The starting design was a nanobody (VHH) modelled against lactoylglutathione lyase from the Bacillus cereus group, where it lay across a stretch of strand and the neighbouring loops. Every statement about binding here was inferred from predicted structures, and nothing was measured.

Target sequence: MKVFRLELFVEDLKKSADFYKDLLGFEITKHKSTAISLQYTNLSLLLTKESTWKTDHYFKKMNKSSKGKGVEFILQPKNFDSLYHHIKKSGYQLESELTLQSWGSNDFRIIDPDGYYWRIST

Starting nanobody: QVQLQESGGGLVQPGGSLRLSCAASGSNLSPYIMGWYRQAPGKQRELVAAINSLGQITYADSVKGRFTISRDNAKNTVYLQMNSLKPEDTAVYYCTAIDNSTGRRYWGQGTQVTVSS

Here is the predicted structure of the unmutated complex.
């Protein structure tokens, strides 16, 4: 049993799954009508359709623009250069282009379809 | 096996200059991030300067305007030109390389720079 799994609530399940699978290189491991499980190396990701929230759900009160606020997800991919060029070739808009940061690493920033913020870093 | 070899360290008076070189072997480092760190006695190792394969450069605030990093990919070598040296620049300077693909970091053996008043 894994110690940690990330669950993201999403508006459009297919659109989000395509982002993680086709752009970030995650692998789909389970596909249900309201949820899709994905894997990247040791990271387990669950995408859950937000329309499944019932009236008293904690996140039901959340403003749409508040998704992921205060959280930055950091991915260190198996091959940073390949991923960067793949995303550039796709035409998907980056939030920030590849930059050498003051701490000496390269990264770029990408926003998923629901506004979840990812730093892709060496 | 990536190997990094520093040269050019030594003793210099305040206000003087030194040029450090770091020759790399074992792989073509043109796609790597190359850089210099330094460690003074009793202090943590700190980033001095780095340069990536796109030519983007970062410097520590304490060396901006005085130090210049450059690389020569044909020679598989990175340089640090150090001008207007101060006693607080005294440290062991380490060359470093980061495999941009995997994030793996390699270190040289270090070269001593002493700025003596």
């Amino acid at each position: 049993m894994k110690v940690f799994r990330l669950e993201l609530f999403v508006e459009d399940l297919k659109k989000s799954a395509d982002f993680y699978k086709d752009l970030l290189g995650f692998e789909i491991t389970k596909h249900k009508s309201t949820a899709i499980s994905l894997q990247y190396t040791n990271l387990s990701l669950l995408l859950t359709k937000e329309s499944t929230w019932k009236t008293d759900h904690y996140f039901k009160k959340m403003n749409k623009s508040s998704k992921g606020k205060g959280v930055e997800f950091i991915l260190q991919p198996k091959n940073f250069d390949s991923l960067y060029h793949h995303i550039k070739k796709s035409g998907y808009q980056l939030e920030s282009e590849l930059t050498l940061q003051s701490w000496g690493s390269n990264d770029f920033r990408i926003i998923d379809p629901d506004g979840y913020y990812w730093r892709i870093s060496t | 096996q990536v190997q990094l070899q520093e040269s050019g360290g030594g003793l210099v008076q305040p206000g003087g200059s030194l040029r450090l070189s770091c020759a790399a072997s074992g792989s073509n480092l043109s796609p790597y991030i190359m850089g210099w760190y330094r460690q003074a006695p009793g202090k943590q190792r700190e980033l001095v300067a780095a340069i990536n394969s796109l030519g983007q450069i970062t410097y520590a605030d304490s060396v901006k305007g005085r130090f210049t990093i450059s690389r020569d990919n044909a020679k598989n070598t990175v340089y640090l030109q150090m001008n207007s040296l101060k006693p607080e620049d005294t440290a062991v300077y380490y060359c470093t390389a980061i495999d941009n693909s995997t994030g793996r970091r390699y270190w040289g053996q270090g070269t001593q720079v002493t700025v003596s008043s």

Residues are numbered sequentially along each chain, not by an antibody scheme. In CDR2, N52, L54, Q56 and T58 covered target L98 to S102, with Q56 hydrogen-bonding to the target backbone and N52 to target N106. I33 in CDR1 rested on target S105 and N106, and framework L47 on target W103. In CDR3, N100 hydrogen-bonded to target D81 and N106, and S101 paired its backbone with that of target F80. All mutations were made in the nanobody, each time on the running best.

The first design, T58Q + S101H + G103N, was disfavored by the calculation. Each new side chain found a hydrogen bond: Q58 to the backbone of target L100, H101 to target N79 and N103 to the backbone of target P77. However, the backbone bond to target F80 shifted from position 101 to N100, which lost its bond to target D81. The added polar contacts may not have repaid that rearrangement.

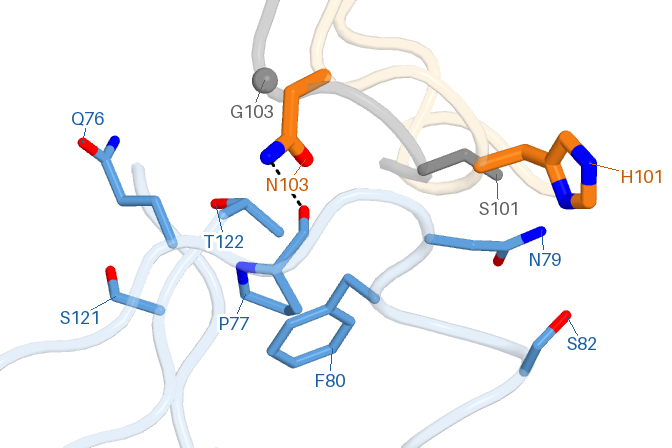
S101H and G103N near target P77, N79, F80 and T122, with old side chains in gray, new ones in orange and target residues in blue. Dashes in these pictures mark polar contacts in a single prediction; some don't hold up in repeat predictions, and the text doesn't count them.

T58W gave a predicted loss. Threonine at this CDR2 position had touched both target L100 and S102, whereas tryptophan kept only S102. The large ring was probably a poor fit beside the leucine.

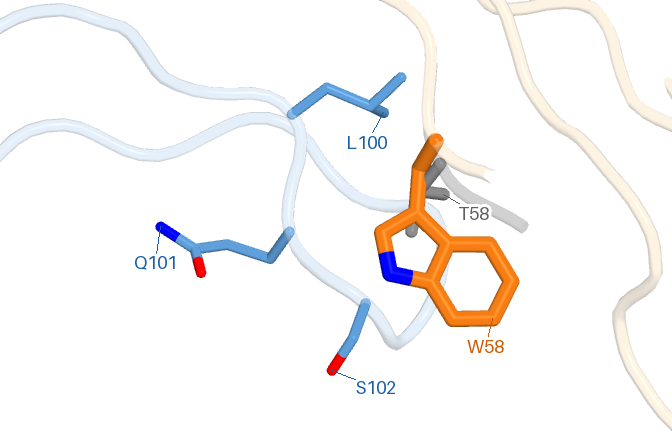
T58W beside target L100, Q101 and S102.

The calculation favored T58V + S101V + T102S, which became the running best. V58 kept the contacts with target L100 and S102 while replacing a hydroxyl with a methyl, plausibly a better neighbour for leucine. V101 retained the backbone bond to target F80 and added packing against target N79. Position 102 only grazed target K78, before and after. No single mutation could be credited.

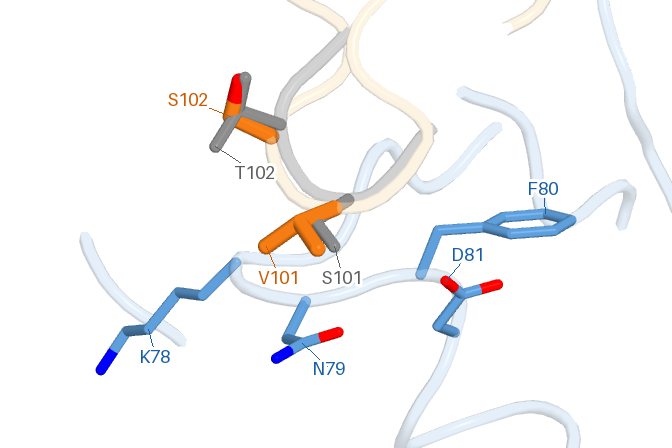
S101V and T102S with target K78, N79, F80 and D81.

V58I left the prediction essentially unchanged, and valine was retained. The longer side chain reached target Q101 as well as L100 and S102, but framework Y37 lost a hydrogen bond to the backbone of target W103. Either branched aliphatic residue appeared to suit the site.

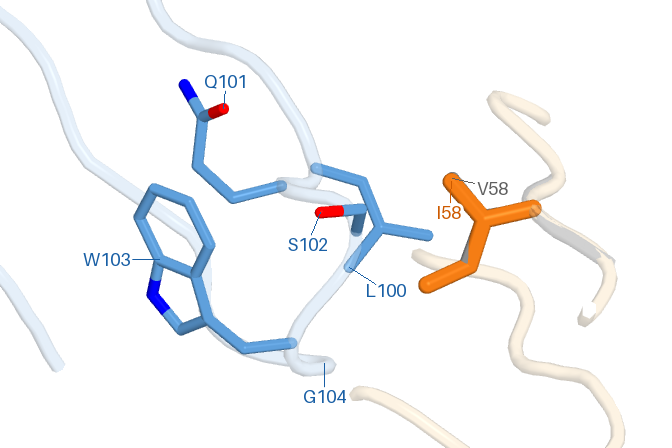
V58I alongside target L100 to G104.

A large predicted loss followed S102R. Serine had lightly touched target K78, while arginine made no stable contact. Despite some new packing elsewhere, three target hydrogen bonds disappeared: Y37 to W103, N100 to N106 and V101 to F80. A long cationic side chain near a lysine may have unsettled CDR3.

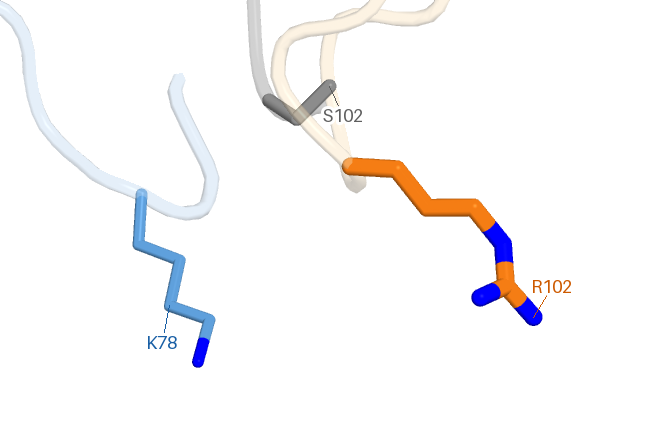
S102R near target K78.

V101W was strongly disfavored by the calculation. Tryptophan still lay against target N79, but the backbone bond to target F80 passed to N100, and Y37 lost its bond to target W103. The bulky ring seemed to shift how the loop met the target backbone.

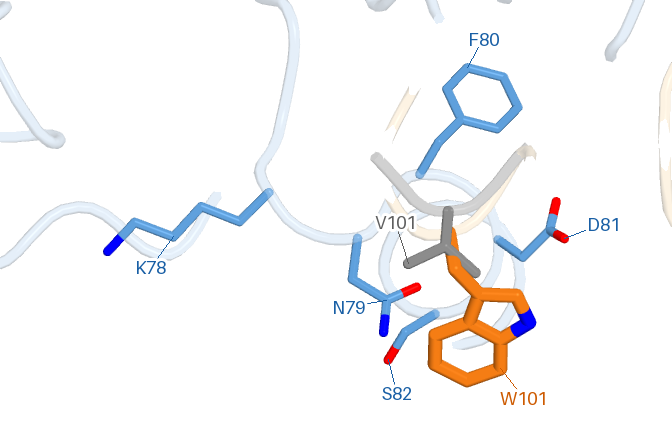
V101W with target K78 to S82.

N52V produced a large predicted loss. Asparagine had both packed against target L100 and hydrogen-bonded to target N106, and with valine the complex could not be modelled reliably. Valine cannot make that side-chain bond, which suggested that hydrophobic contact alone was insufficient here.

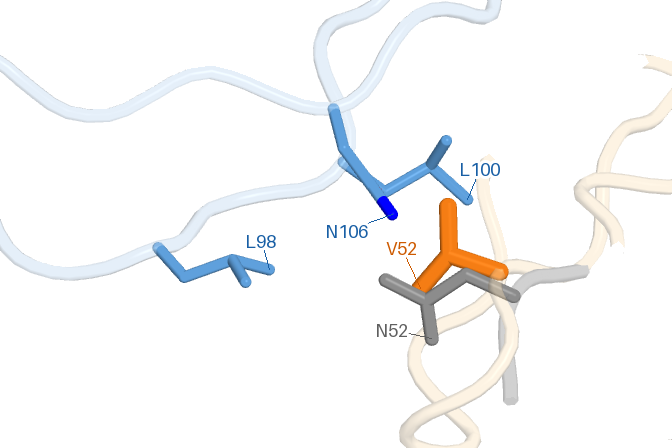
N52V laid onto the earlier design's pose, with target L98, L100 and N106.

For I98V + N100K + V101A, the calculation again returned a large loss, with no dependable placement of the nanobody. Lysine replaced the amide that had bridged target D81 and N106, alanine shortened the side chain resting on target N79, and valine shortened one already only skimming target G104, S105 and T122. Losing the bridge was a plausible cause, but it was not tested alone.

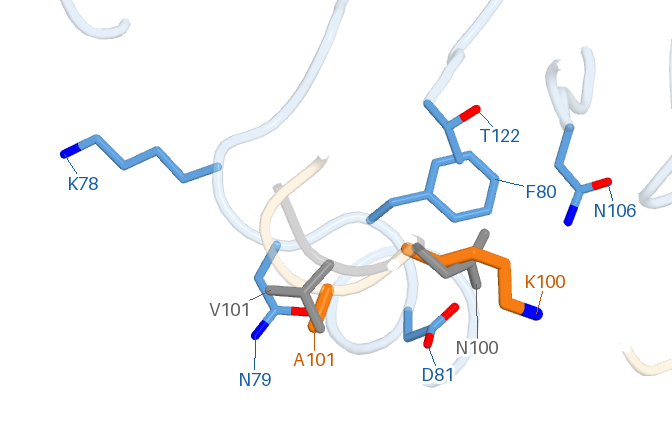
N100K and V101A near target N79, F80, D81 and N106.

I57T + V58T + V101Y was also heavily disfavored. The binding arrangement became uncertain, so no new contacts could be assigned. Two hydrophobic residues near target L100 had become more polar, and a large ring had replaced the valine beside target N79. The latter echoed V101W, although the three effects could not be separated.

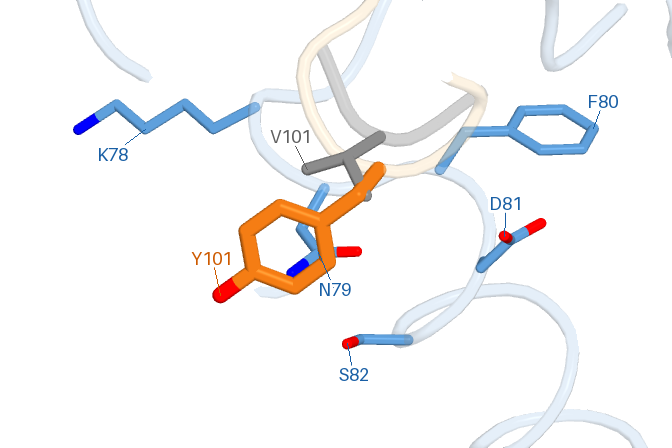
V101Y with target K78 to S82.

P31N brought a predicted gain and was carried forward. Proline at this CDR1 position had made no persistent target contact, and asparagine only brushed target D81. So light a contact did not readily explain the gain. A polar neighbour for the aspartate, or a less constrained loop, may have helped.

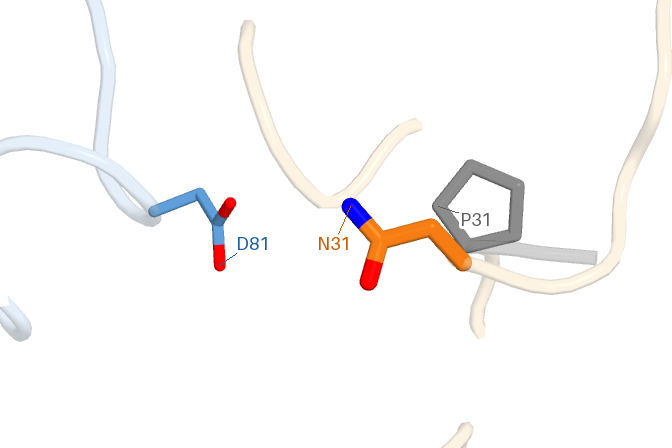
P31N near target D81.

The calculation strongly disfavored N52S. No trustworthy pose remained to compare with asparagine's contacts to target L100 and N106. Serine can hydrogen-bond but is shorter, so this result and N52V together suggested a need for both the reach and the polarity of the amide.

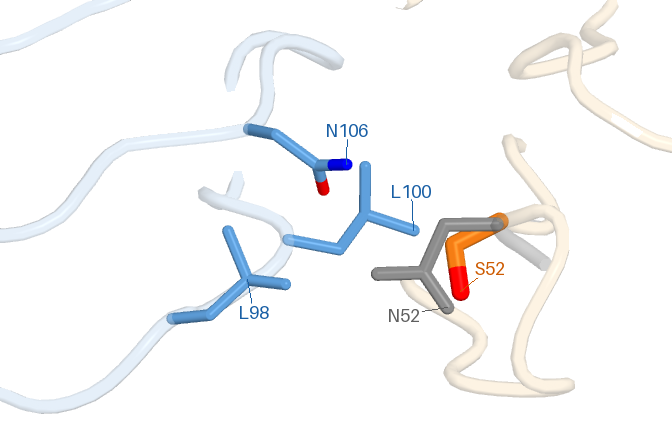
N52S laid onto the earlier design's pose, with target L98, L100 and N106.

With I98M, the calculation showed a gain, and this design became the running best. Isoleucine had made only marginal contact with target G104, S105 and T122, whereas methionine packed against S105. Nanobody R105 also gained a hydrogen bond to the backbone of target G104. The flexible, unbranched side chain probably reached a surface that isoleucine could not.

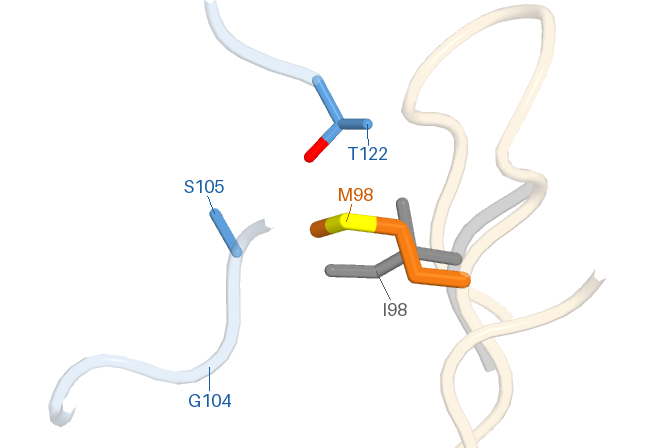
I98M with target G104, S105 and T122.

V101P led to a large predicted loss. Proline kept a backbone bond to target F80 but packed against target D81 instead of N79. N31 and N100 gained contacts with that aspartate, yet N100 lost its backbone bond to it and its packing on target F80, and M98 left target S105. The rigid ring may have distorted CDR3.

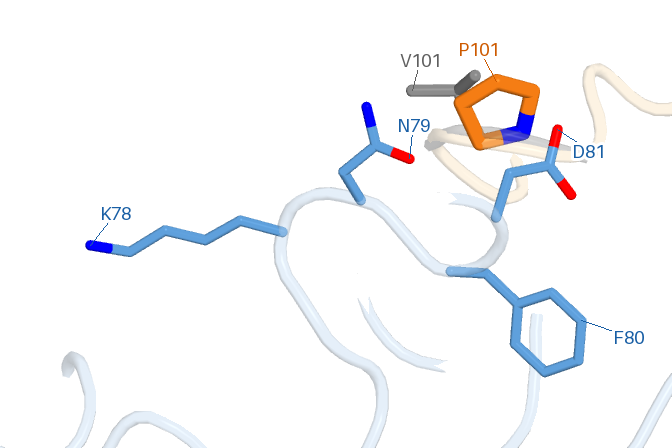
V101P with target K78, N79, F80 and D81.

A50E + V58T + S102D was strongly disfavored, and its pose could not be established with confidence. A50 and V58 had lain by target L100, where a charge and a hydroxyl were plausibly unwelcome. Aspartate at 102 might have complemented target K78, but any such benefit was not apparent in this combination.

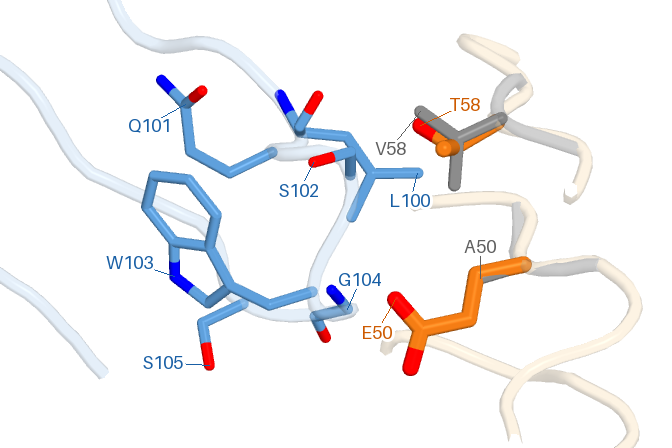
V58T and A50E laid onto the earlier design's pose, with target L100 to S105.

V101M resulted in a predicted loss. Methionine preserved both of valine's contacts, with target N79 and F80, and N31 gained a hydrogen bond to target D81. However, N100 lost its backbone bond to that aspartate and M98 lost contact with target S105. Compact valine appeared to support the surrounding loop better.

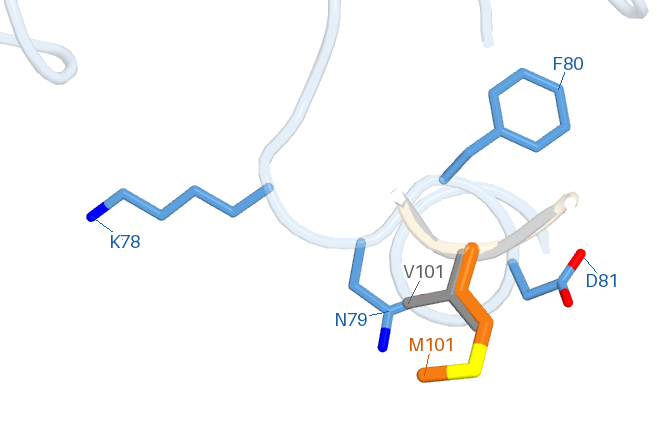
V101M with target K78, N79, F80 and D81.

I33T was disfavored by the calculation. In CDR1, isoleucine had packed against target L100, S105 and N106, and threonine exchanged all this for a hydrogen bond to N106. Packing was also lost between M98 and target S105 and between N100 and target F80. The new bond seemingly could not replace the hydrophobic bulk.

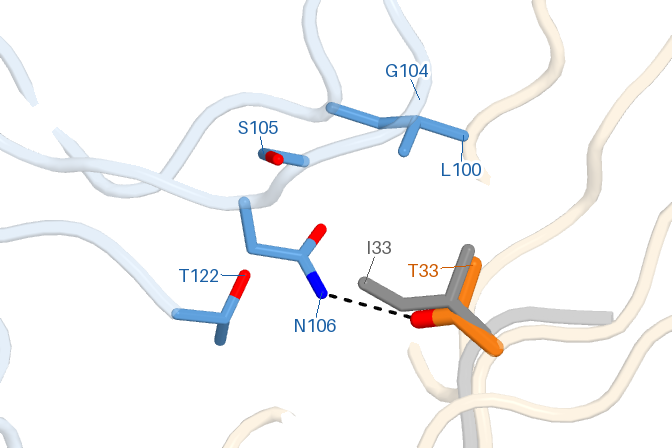
I33T with target L100, G104, S105, N106 and T122.

The best design overall carried P31N + T58V + I98M + S101V + T102S. It showed a large predicted gain over the start, and its interface was modelled with confidence.

Final nanobody: QVQLQESGGGLVQPGGSLRLSCAASGSNLSNYIMGWYRQAPGKQRELVAAINSLGQIVYADSVKGRFTISRDNAKNTVYLQMNSLKPEDTAVYYCTAMDNVSGRRYWGQGTQVTVSS

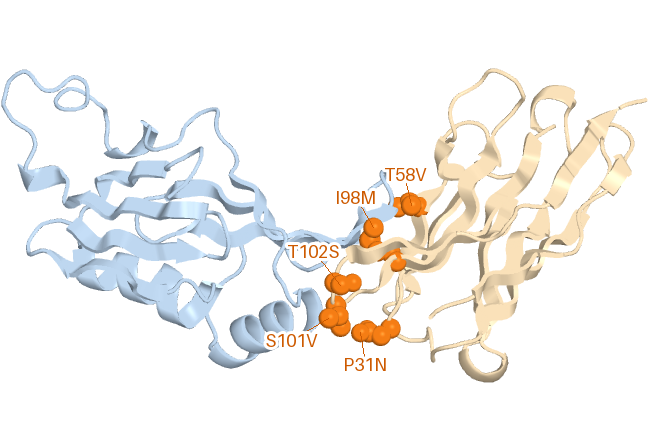
The whole final complex, with the target in pale blue, the nanobody in pale orange and side chains that differ from the start as orange spheres.

Against this target, the predictions favored moderately sized hydrophobic side chains around a few well-placed amides. Near target L100 and S105, they favored isoleucine at nanobody position 33, valine or isoleucine at 58 and methionine at 98. Asparagine at 52 bonded to target N106, and neither valine nor serine could stand in for it. N100 bridged target D81 and N106, although it was never mutated alone. Valine at 101 combined packing on target N79 with a backbone bond to F80, and asparagine was preferred to proline at 31. L47 against target W103, Q56 along the backbone of target L98 and L100, and R105 at target G104 completed the interface but were not varied.

The predictions argued against tryptophan at 58, against tryptophan, proline or methionine at 101, against arginine in place of serine at 102, and against threonine at 33. Extra hydrogen bonds did not make a design better when they came at the expense of existing packing or of the way CDR3 paired with the target backbone.